Designing a nanobody against a Chryseobacterium signal transducing protein

The target is a signal transducing protein from Chryseobacterium, possibly a single domain of it: MITYLAVLKKDINFKKLEALLKSKNIKLASHYKTIGVVKLESSIPVSESEFQEYFISVEEEKDNLTI

The starting nanobody, numbered sequentially rather than by an antibody scheme, is: EVQLVESGGGVVQPGGSLRLSCAASGFTLSLYTVYWYRQAAGIERELIASINKGGGTHYVDSVKGRFTISRDNSENTMYLQMNSLRAEDTGLYYCAKLNTNRFGQGSTPDDSLFVWGQGTLVTVSS

Backbone model:
Amino acid sequence: MITYLAVLKKDINFKKLEALLKSKNIKLASHYKTIGVVKLESSIPVSESEFQEYFISVEEEKDNLTI
Amino acid sequence: EVQLVESGGGVVQPGGSLRLSCAASGFTLSLYTVYWYRQAAGIERELIASINKGGGTHYVDSVKGRFTISRDNSENTMYLQMNSLRAEDTGLYYCAKLNTNRFGQGSTPDDSLFVWGQGTLVTVSS
């Protein structure tokens, strides 16, 4: 299970994003509305290009490998 | 420790220019997407620009064409060139990096999702 933080683009259709995530078996674990971030959980790597309409960036949350 | 330090803010007339700097330490800036946010008095922080690992940039519509984000990897520093400044650009400007280190997260107020600098104040005043 891989955890991601994704930064949302402004003025996106969040309901369509939720439907797309569900269709790809990606769990929307948290939505941090004031800062425009979502936390995602997926058993397969998340492709940034598949969510280009919605996300500015997608970054994997890691234990000790980030400095 | 991971740190970001903004500088270059000041008072400028409408139509003027400023260049902000974001000096990074404790991490290699070019390995992450790094962001500029701003905060006007009484409102929440607003994303305005980002630069990703490959050098690709993103801008919100309100600054597109006026602001340019760049990066100097030898200085581990990101920049924001701001041209054609308007009164609505007044605010505290922050650089930020997502906090992807599980040991660096507390319980999750929104602003703990990023590592933030202290901010640099930009005032656009006639």

All structures and binding outcomes here are computed predictions, not measurements.

Trial 1 makes the substitution L98H in the binder's CDR3, where the leucine rests against target L5, V7 and E59. Predicted affinity decreases, so the starting design remains the baseline, the best design so far. The histidine touches target L5 and E61 but leaves V7. Although some contacts form elsewhere, binder T100 and R102 lose their backbone hydrogen bonds to target K62. A polar ring probably fits this nonpolar spot poorly and disturbs the adjoining loop.

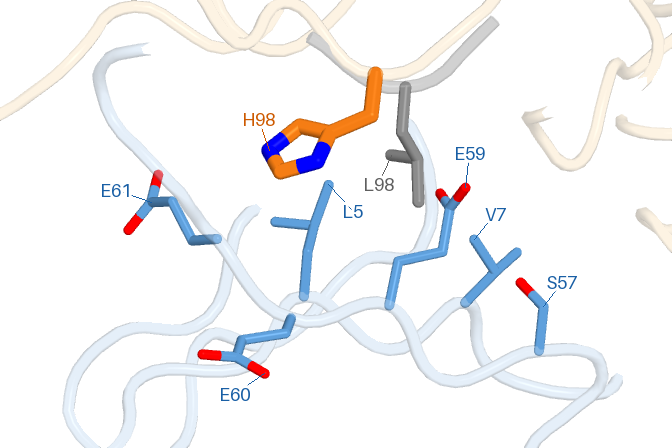
L98H is shown with the old side chain gray, the new one orange, and target residues, including L5, V7 and E61, blue. Throughout, dashed lines are the polar contacts of just the one model drawn; a bond that most other predictions lack is treated as absent in the text.

Trial 2 replaces the same leucine, with its contacts to target L5, V7 and E59, through L98K. Predicted affinity is far lower. The modeled complex is too uncertain to interpret, but the cost of burying a charge beside target L5 and V7 is a plausible cause, despite the glutamates nearby.

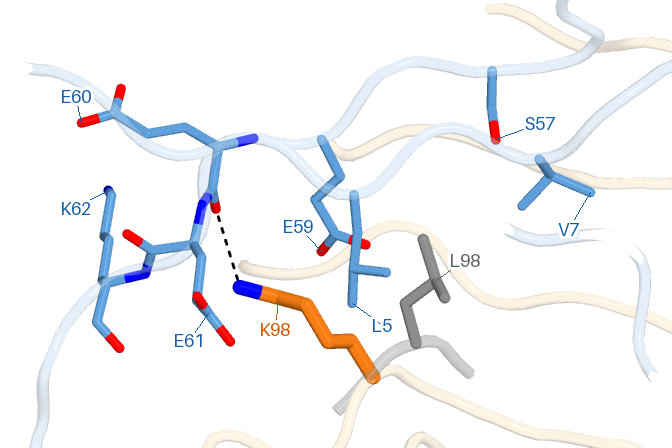
L98K is shown with target L5, V7, E59 and their neighbors.

Trial 3 tests T33Y in CDR1, where the threonine lies against target S57. Predicted affinity is essentially unchanged, and the threonine stays. The tyrosine keeps that contact, reaches target E59 and hydrogen bonds to target E48. New polar contacts may only repay the cost of taking those groups out of water.

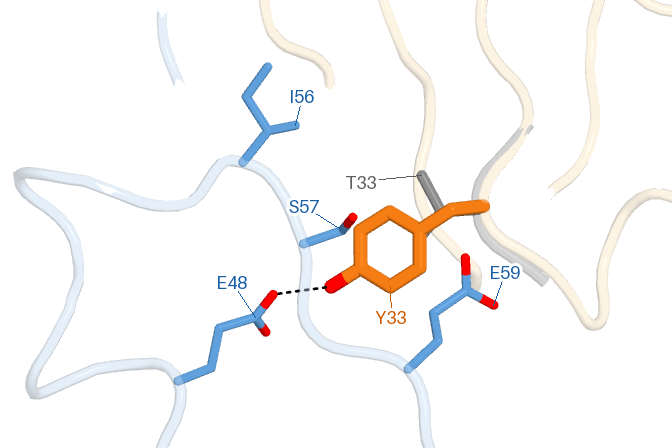
T33Y is shown with target E48, I56, S57 and E59.

Trial 4 introduces L113D at a CDR3 leucine that sits against target Y32 and V37. The substitution is expected to hurt. No reliable binding arrangement emerges, though a short, charged side chain is presumably a poor partner for an aromatic ring and a valine.

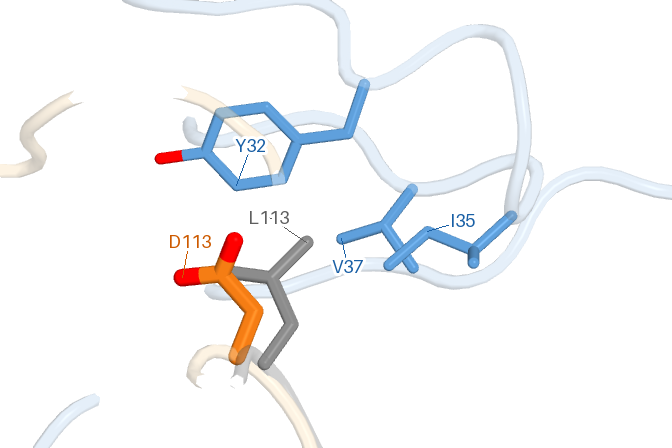
L113D is shown with target Y32, I35 and V37.

Trial 5 makes T108V in CDR3, where the threonine contacts target Y32. The variant comes out level with the baseline in the prediction and is not kept. Valine, similar in shape but with a methyl in place of the hydroxyl, makes the same contact, so the exchange seems to add little in this setting.

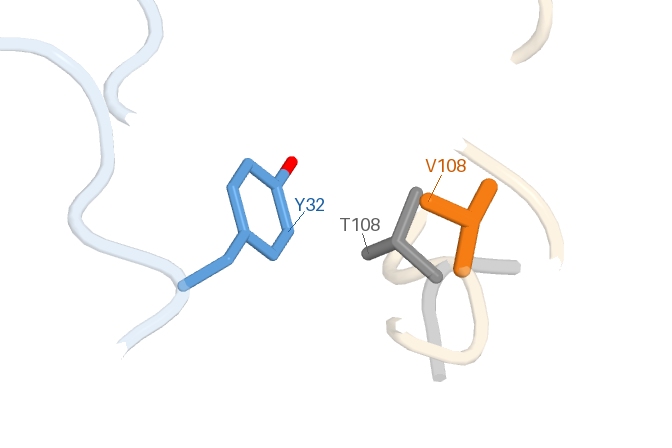
T108V is shown beside target Y32.

Trial 6 combines N101Y and L113F in CDR3. The asparagine only grazes target K62, while the leucine meets target Y32 and V37. Together the substitutions are expected to reduce affinity. The tyrosine remains peripheral, and the phenylalanine keeps Y32 but loses V37. A flat ring may fit less well than a branched leucine, but the effects of the two changes cannot be separated.

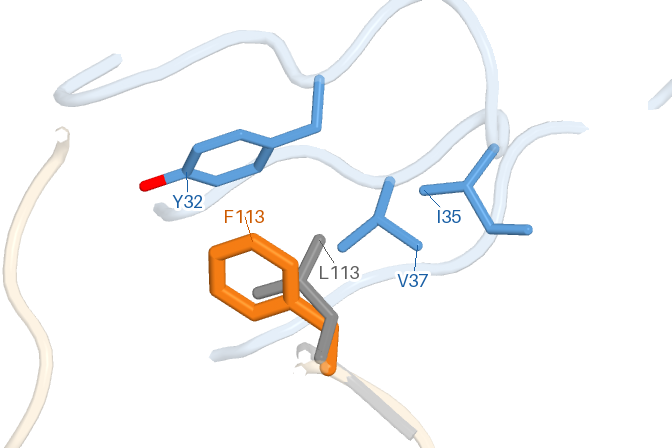
L113F is shown with target Y32, I35 and V37.

Trial 7 pairs D110W with L113N. The CDR3 aspartate hydrogen bonds to the side chain and backbone of target T34 and touches target I35, and the leucine contacts target Y32 and V37. Predicted affinity holds about steady, and neither substitution is kept. The tryptophan lies against T34 and I35 without those hydrogen bonds, while the asparagine touches Y32 and I35. The large ring may compensate for the lost leucine, although neither change is tested alone.

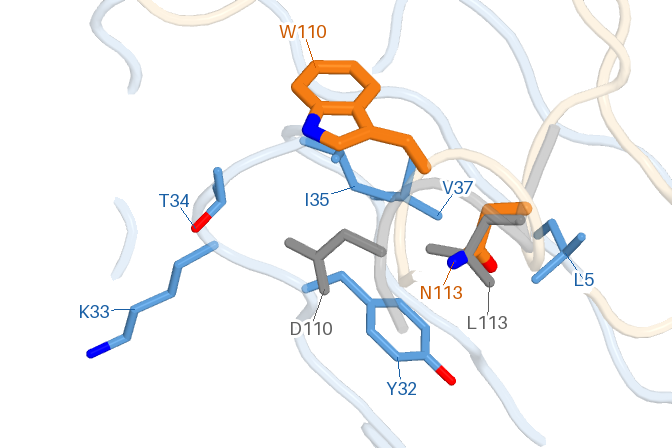
D110W and L113N are shown with target residues including Y32, T34, I35 and V37.

Trial 8 tests F103M at a CDR3 position with no persistent target contact. There is no appreciable change in predicted affinity. The methionine only brushes target E61, which suggests that neither nonpolar side chain contributes much here.

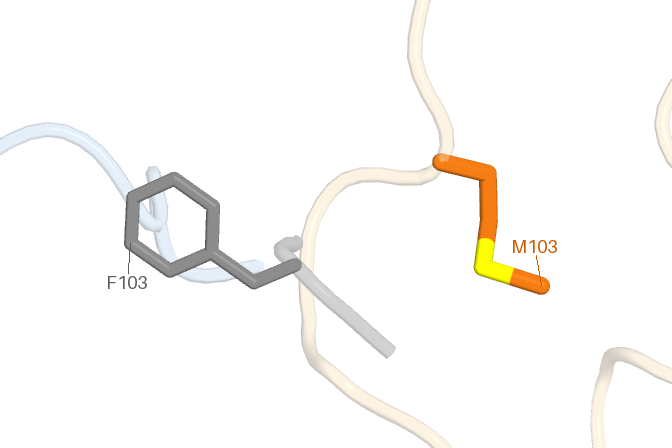
F103M is shown with the old binder overlaid on the new pose and no target residue near enough to draw.

Trial 9 combines G56S in CDR2 with D110E. The glycine makes no lasting contact, while the aspartate bonds to target T34 and touches I35. Predicted affinity stays about the same, as does the baseline. The serine also stays clear of the target. The longer glutamate rests on target T34 and I35 and bonds to the I35 backbone, and binder N101 gains a hydrogen bond to target N64. This looks like an even exchange of polar contacts.

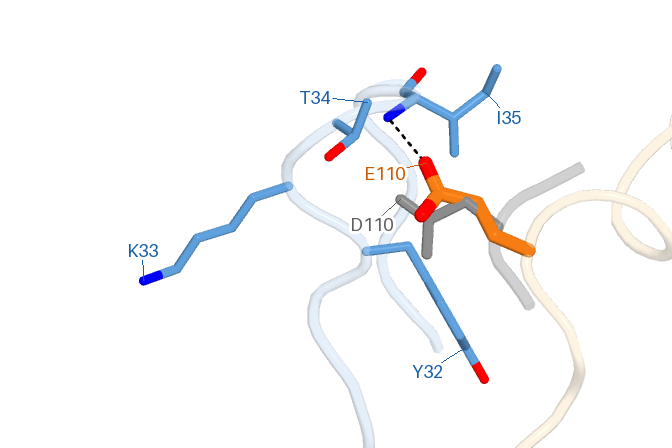
D110E is shown with target Y32, K33, T34 and I35.

Trial 10 makes F103Y, adding a hydroxyl to the phenylalanine that has no regular partner on the target. The substitution is expected to be neutral and is set aside. The tyrosine skims target N64, while binder D110 loses its contact with target I35 and its bond to the T34 side chain. Contacts can evidently shift without moving the prediction much.

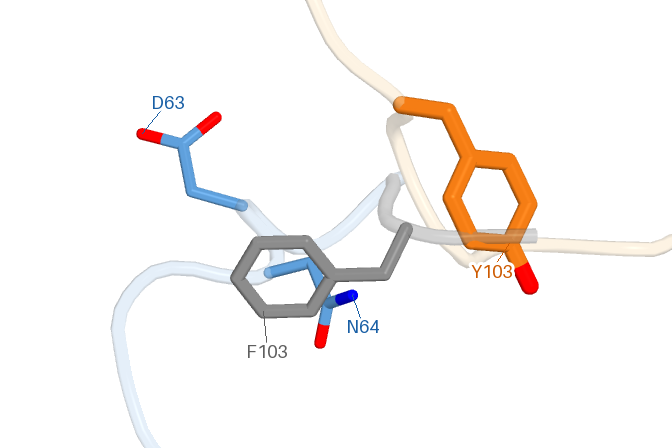
F103Y is shown near target D63 and N64.

Trial 11 joins F103R with D110E, replacing the unengaged phenylalanine and the aspartate that holds target T34 and I35. Predicted affinity increases, and both substitutions enter the baseline. The glutamate contacts target Y32 and I35 and bonds to the I35 backbone. The arginine only grazes target E61, but its positive charge may suit that acidic stretch. Since D110E gave no gain alongside G56S, the arginine plausibly matters, yet the credit belongs to the pair because F103R is not tested alone.

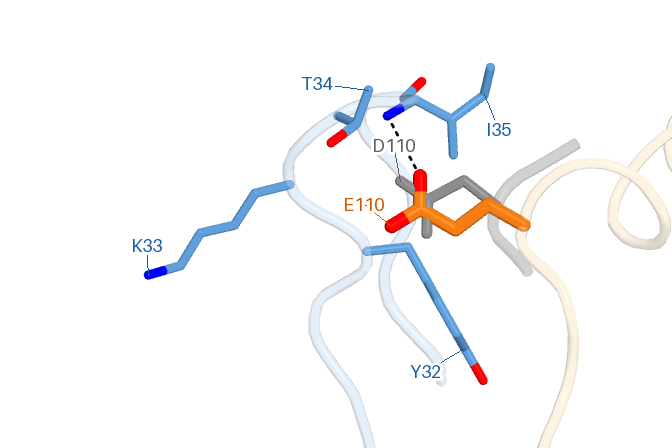
D110E is shown beside target Y32, K33, T34 and I35.

Trial 12 adds T100W and T108I to this new baseline. In CDR3, T100 touches target E60 and pairs backbone to backbone with target K62, while T108 now only brushes target Y32. The variant comes out behind in the prediction. The tryptophan spreads over target Y4, L5 and E59 through E61, bonding to E59, and the isoleucine hardly reaches Y32. The binder shifts, position 100 loses its K62 bond, and binder L98 and F114 both leave target V7. The bulky ring probably gains its contacts at the expense of central packing, though T108I may contribute.

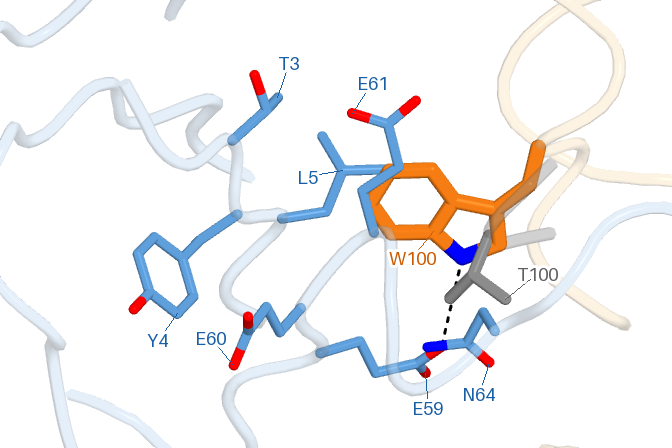
T100W is shown with target residues including Y4, L5, E59, E60 and E61.

Trial 13 makes L113G, removing the side chain that meets target Y32 and V37. Predicted affinity is lower. Glycine has only glancing contact with target L5, Y32 and I35. Gains elsewhere, including a salt bridge from binder R102 to target E61, come with losses such as the contact of binder E110 with target Y32. Lost nonpolar packing and a more flexible loop are likely causes.

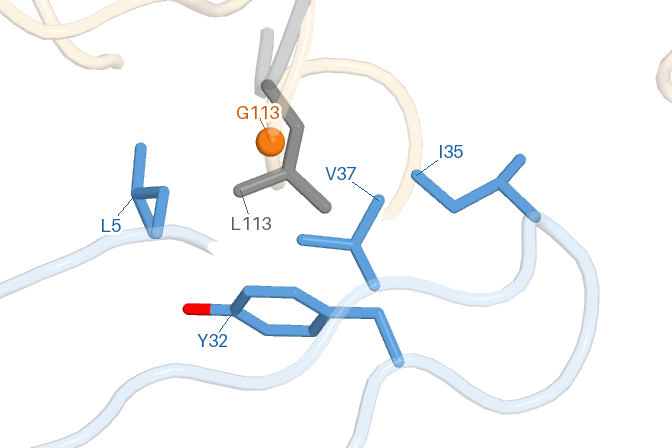
L113G is shown with target L5, Y32, I35 and V37.

Trial 14 applies T108V to the current baseline, in which the threonine lightly touches target Y32. The substitution is expected to enhance affinity and is carried forward. Valine settles against Y32, binder N101 reaches target L65, and binder R102 bonds to the backbone of target E61. The same substitution was neutral in trial 5, when threonine already sat against Y32. With F103R and D110E present, valine appears to restore a contact that had loosened, so a substitution's value can depend on its neighbors.

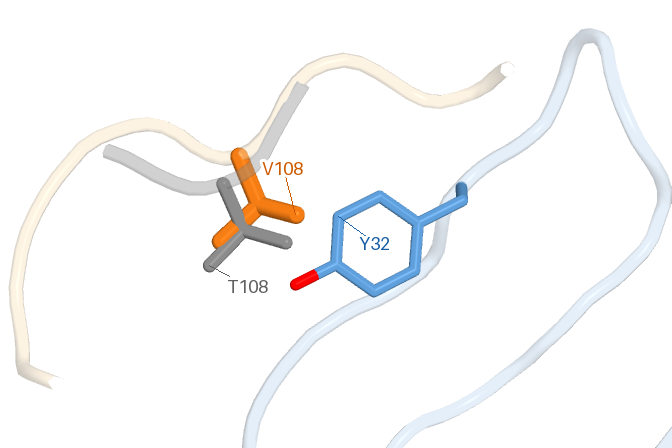
T108V is shown with target Y32.

Trial 15 tests N99F at a CDR3 asparagine that just reaches target L5. Predicted affinity decreases. The phenylalanine engages L5 no better, and binder T100, N101 and R102 lose their respective interactions with target E59, L65 and E61. The ring seems to unsettle the loop while offering nothing in return.

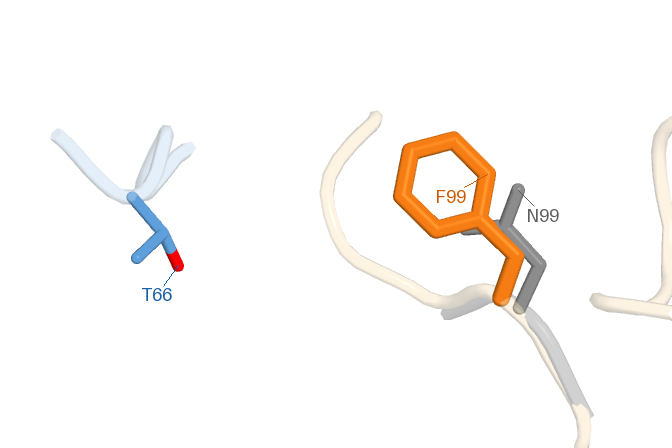
N99F is shown with target T66.

Trial 16 makes D111E at a CDR3 position without a stable target contact. Predicted affinity is little changed, and the aspartate stays. The glutamate finds no partner either, which probably explains the result, although binder N101 slips away from target L65.

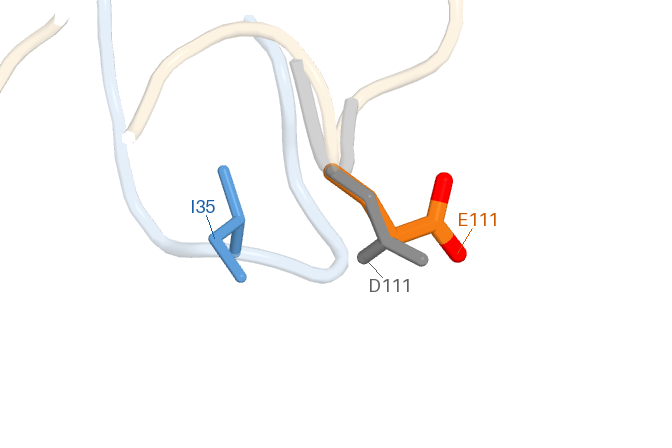
D111E is shown with target I35.

Trial 17 introduces H58Y in CDR2, where the histidine lies against target K9 and I56. The variant comes out ahead in the prediction and becomes the baseline. Tyrosine preserves both contacts and adds a hydrogen bond to the backbone of target K10. Its longer reach likely supplies a polar interaction without sacrificing existing packing.

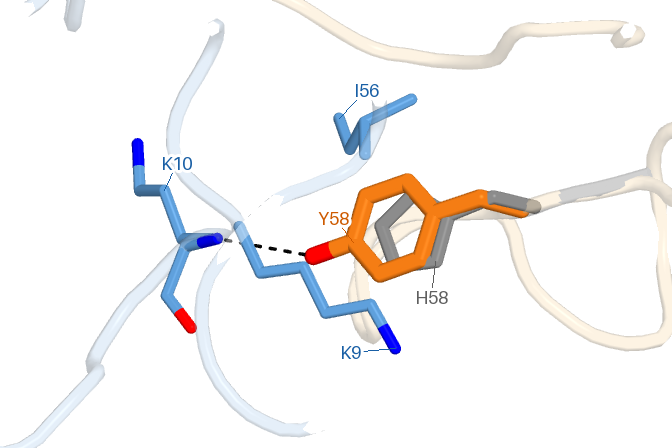
H58Y is shown with target K9, K10 and I56.

The best design overall carries H58Y, F103R, T108V and D110E, and its predicted affinity is far higher than that of the start. Its sequence is: EVQLVESGGGVVQPGGSLRLSCAASGFTLSLYTVYWYRQAAGIERELIASINKGGGTYYVDSVKGRFTISRDNSENTMYLQMNSLRAEDTGLYYCAKLNTNRRGQGSVPEDSLFVWGQGTLVTVSS

Its interface is modeled with confidence and includes salt bridges from binder R102 to target D63, binder R103 to target E61, and binder E46 to target K10.

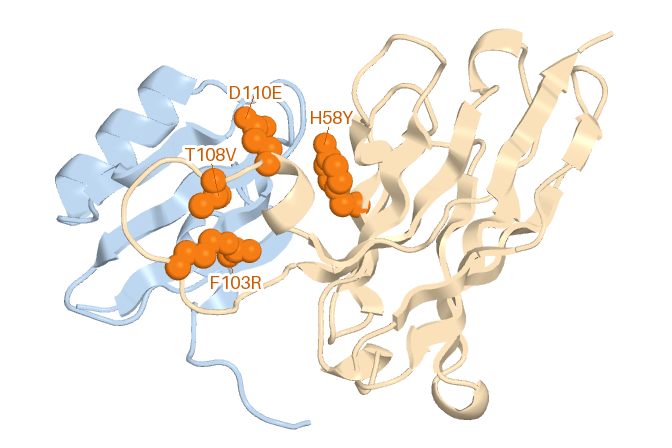
The final complex is shown with the target pale blue, the binder pale orange, and side chains that differ from the start as orange spheres.

Against this target, the predictions favor nonpolar side chains over the surface formed by target L5, V7, Y32, I35 and V37. Leucine is the preferred residue among those tried at binder position 98 and the safest at 113. Binder Y35, Y37, F114 and W116 supply aromatic contacts around them, although these positions were not varied. At the edges, the predictions favor tyrosine at binder position 58, which both packs and reaches the target backbone, and arginine at 103 together with glutamate at 110, facing the target's acidic loop and its I35 backbone respectively. With that pair in place, valine at 108 is favored against target Y32.

The predictions disfavor histidine or lysine at binder position 98, aspartate or glycine at 113, and a bulky ring at 99 and probably at 100. They favor preserving the backbone pairing of binder T100 and R102 with target K62, and they do not reward extra contacts that come at the cost of packing against target V7.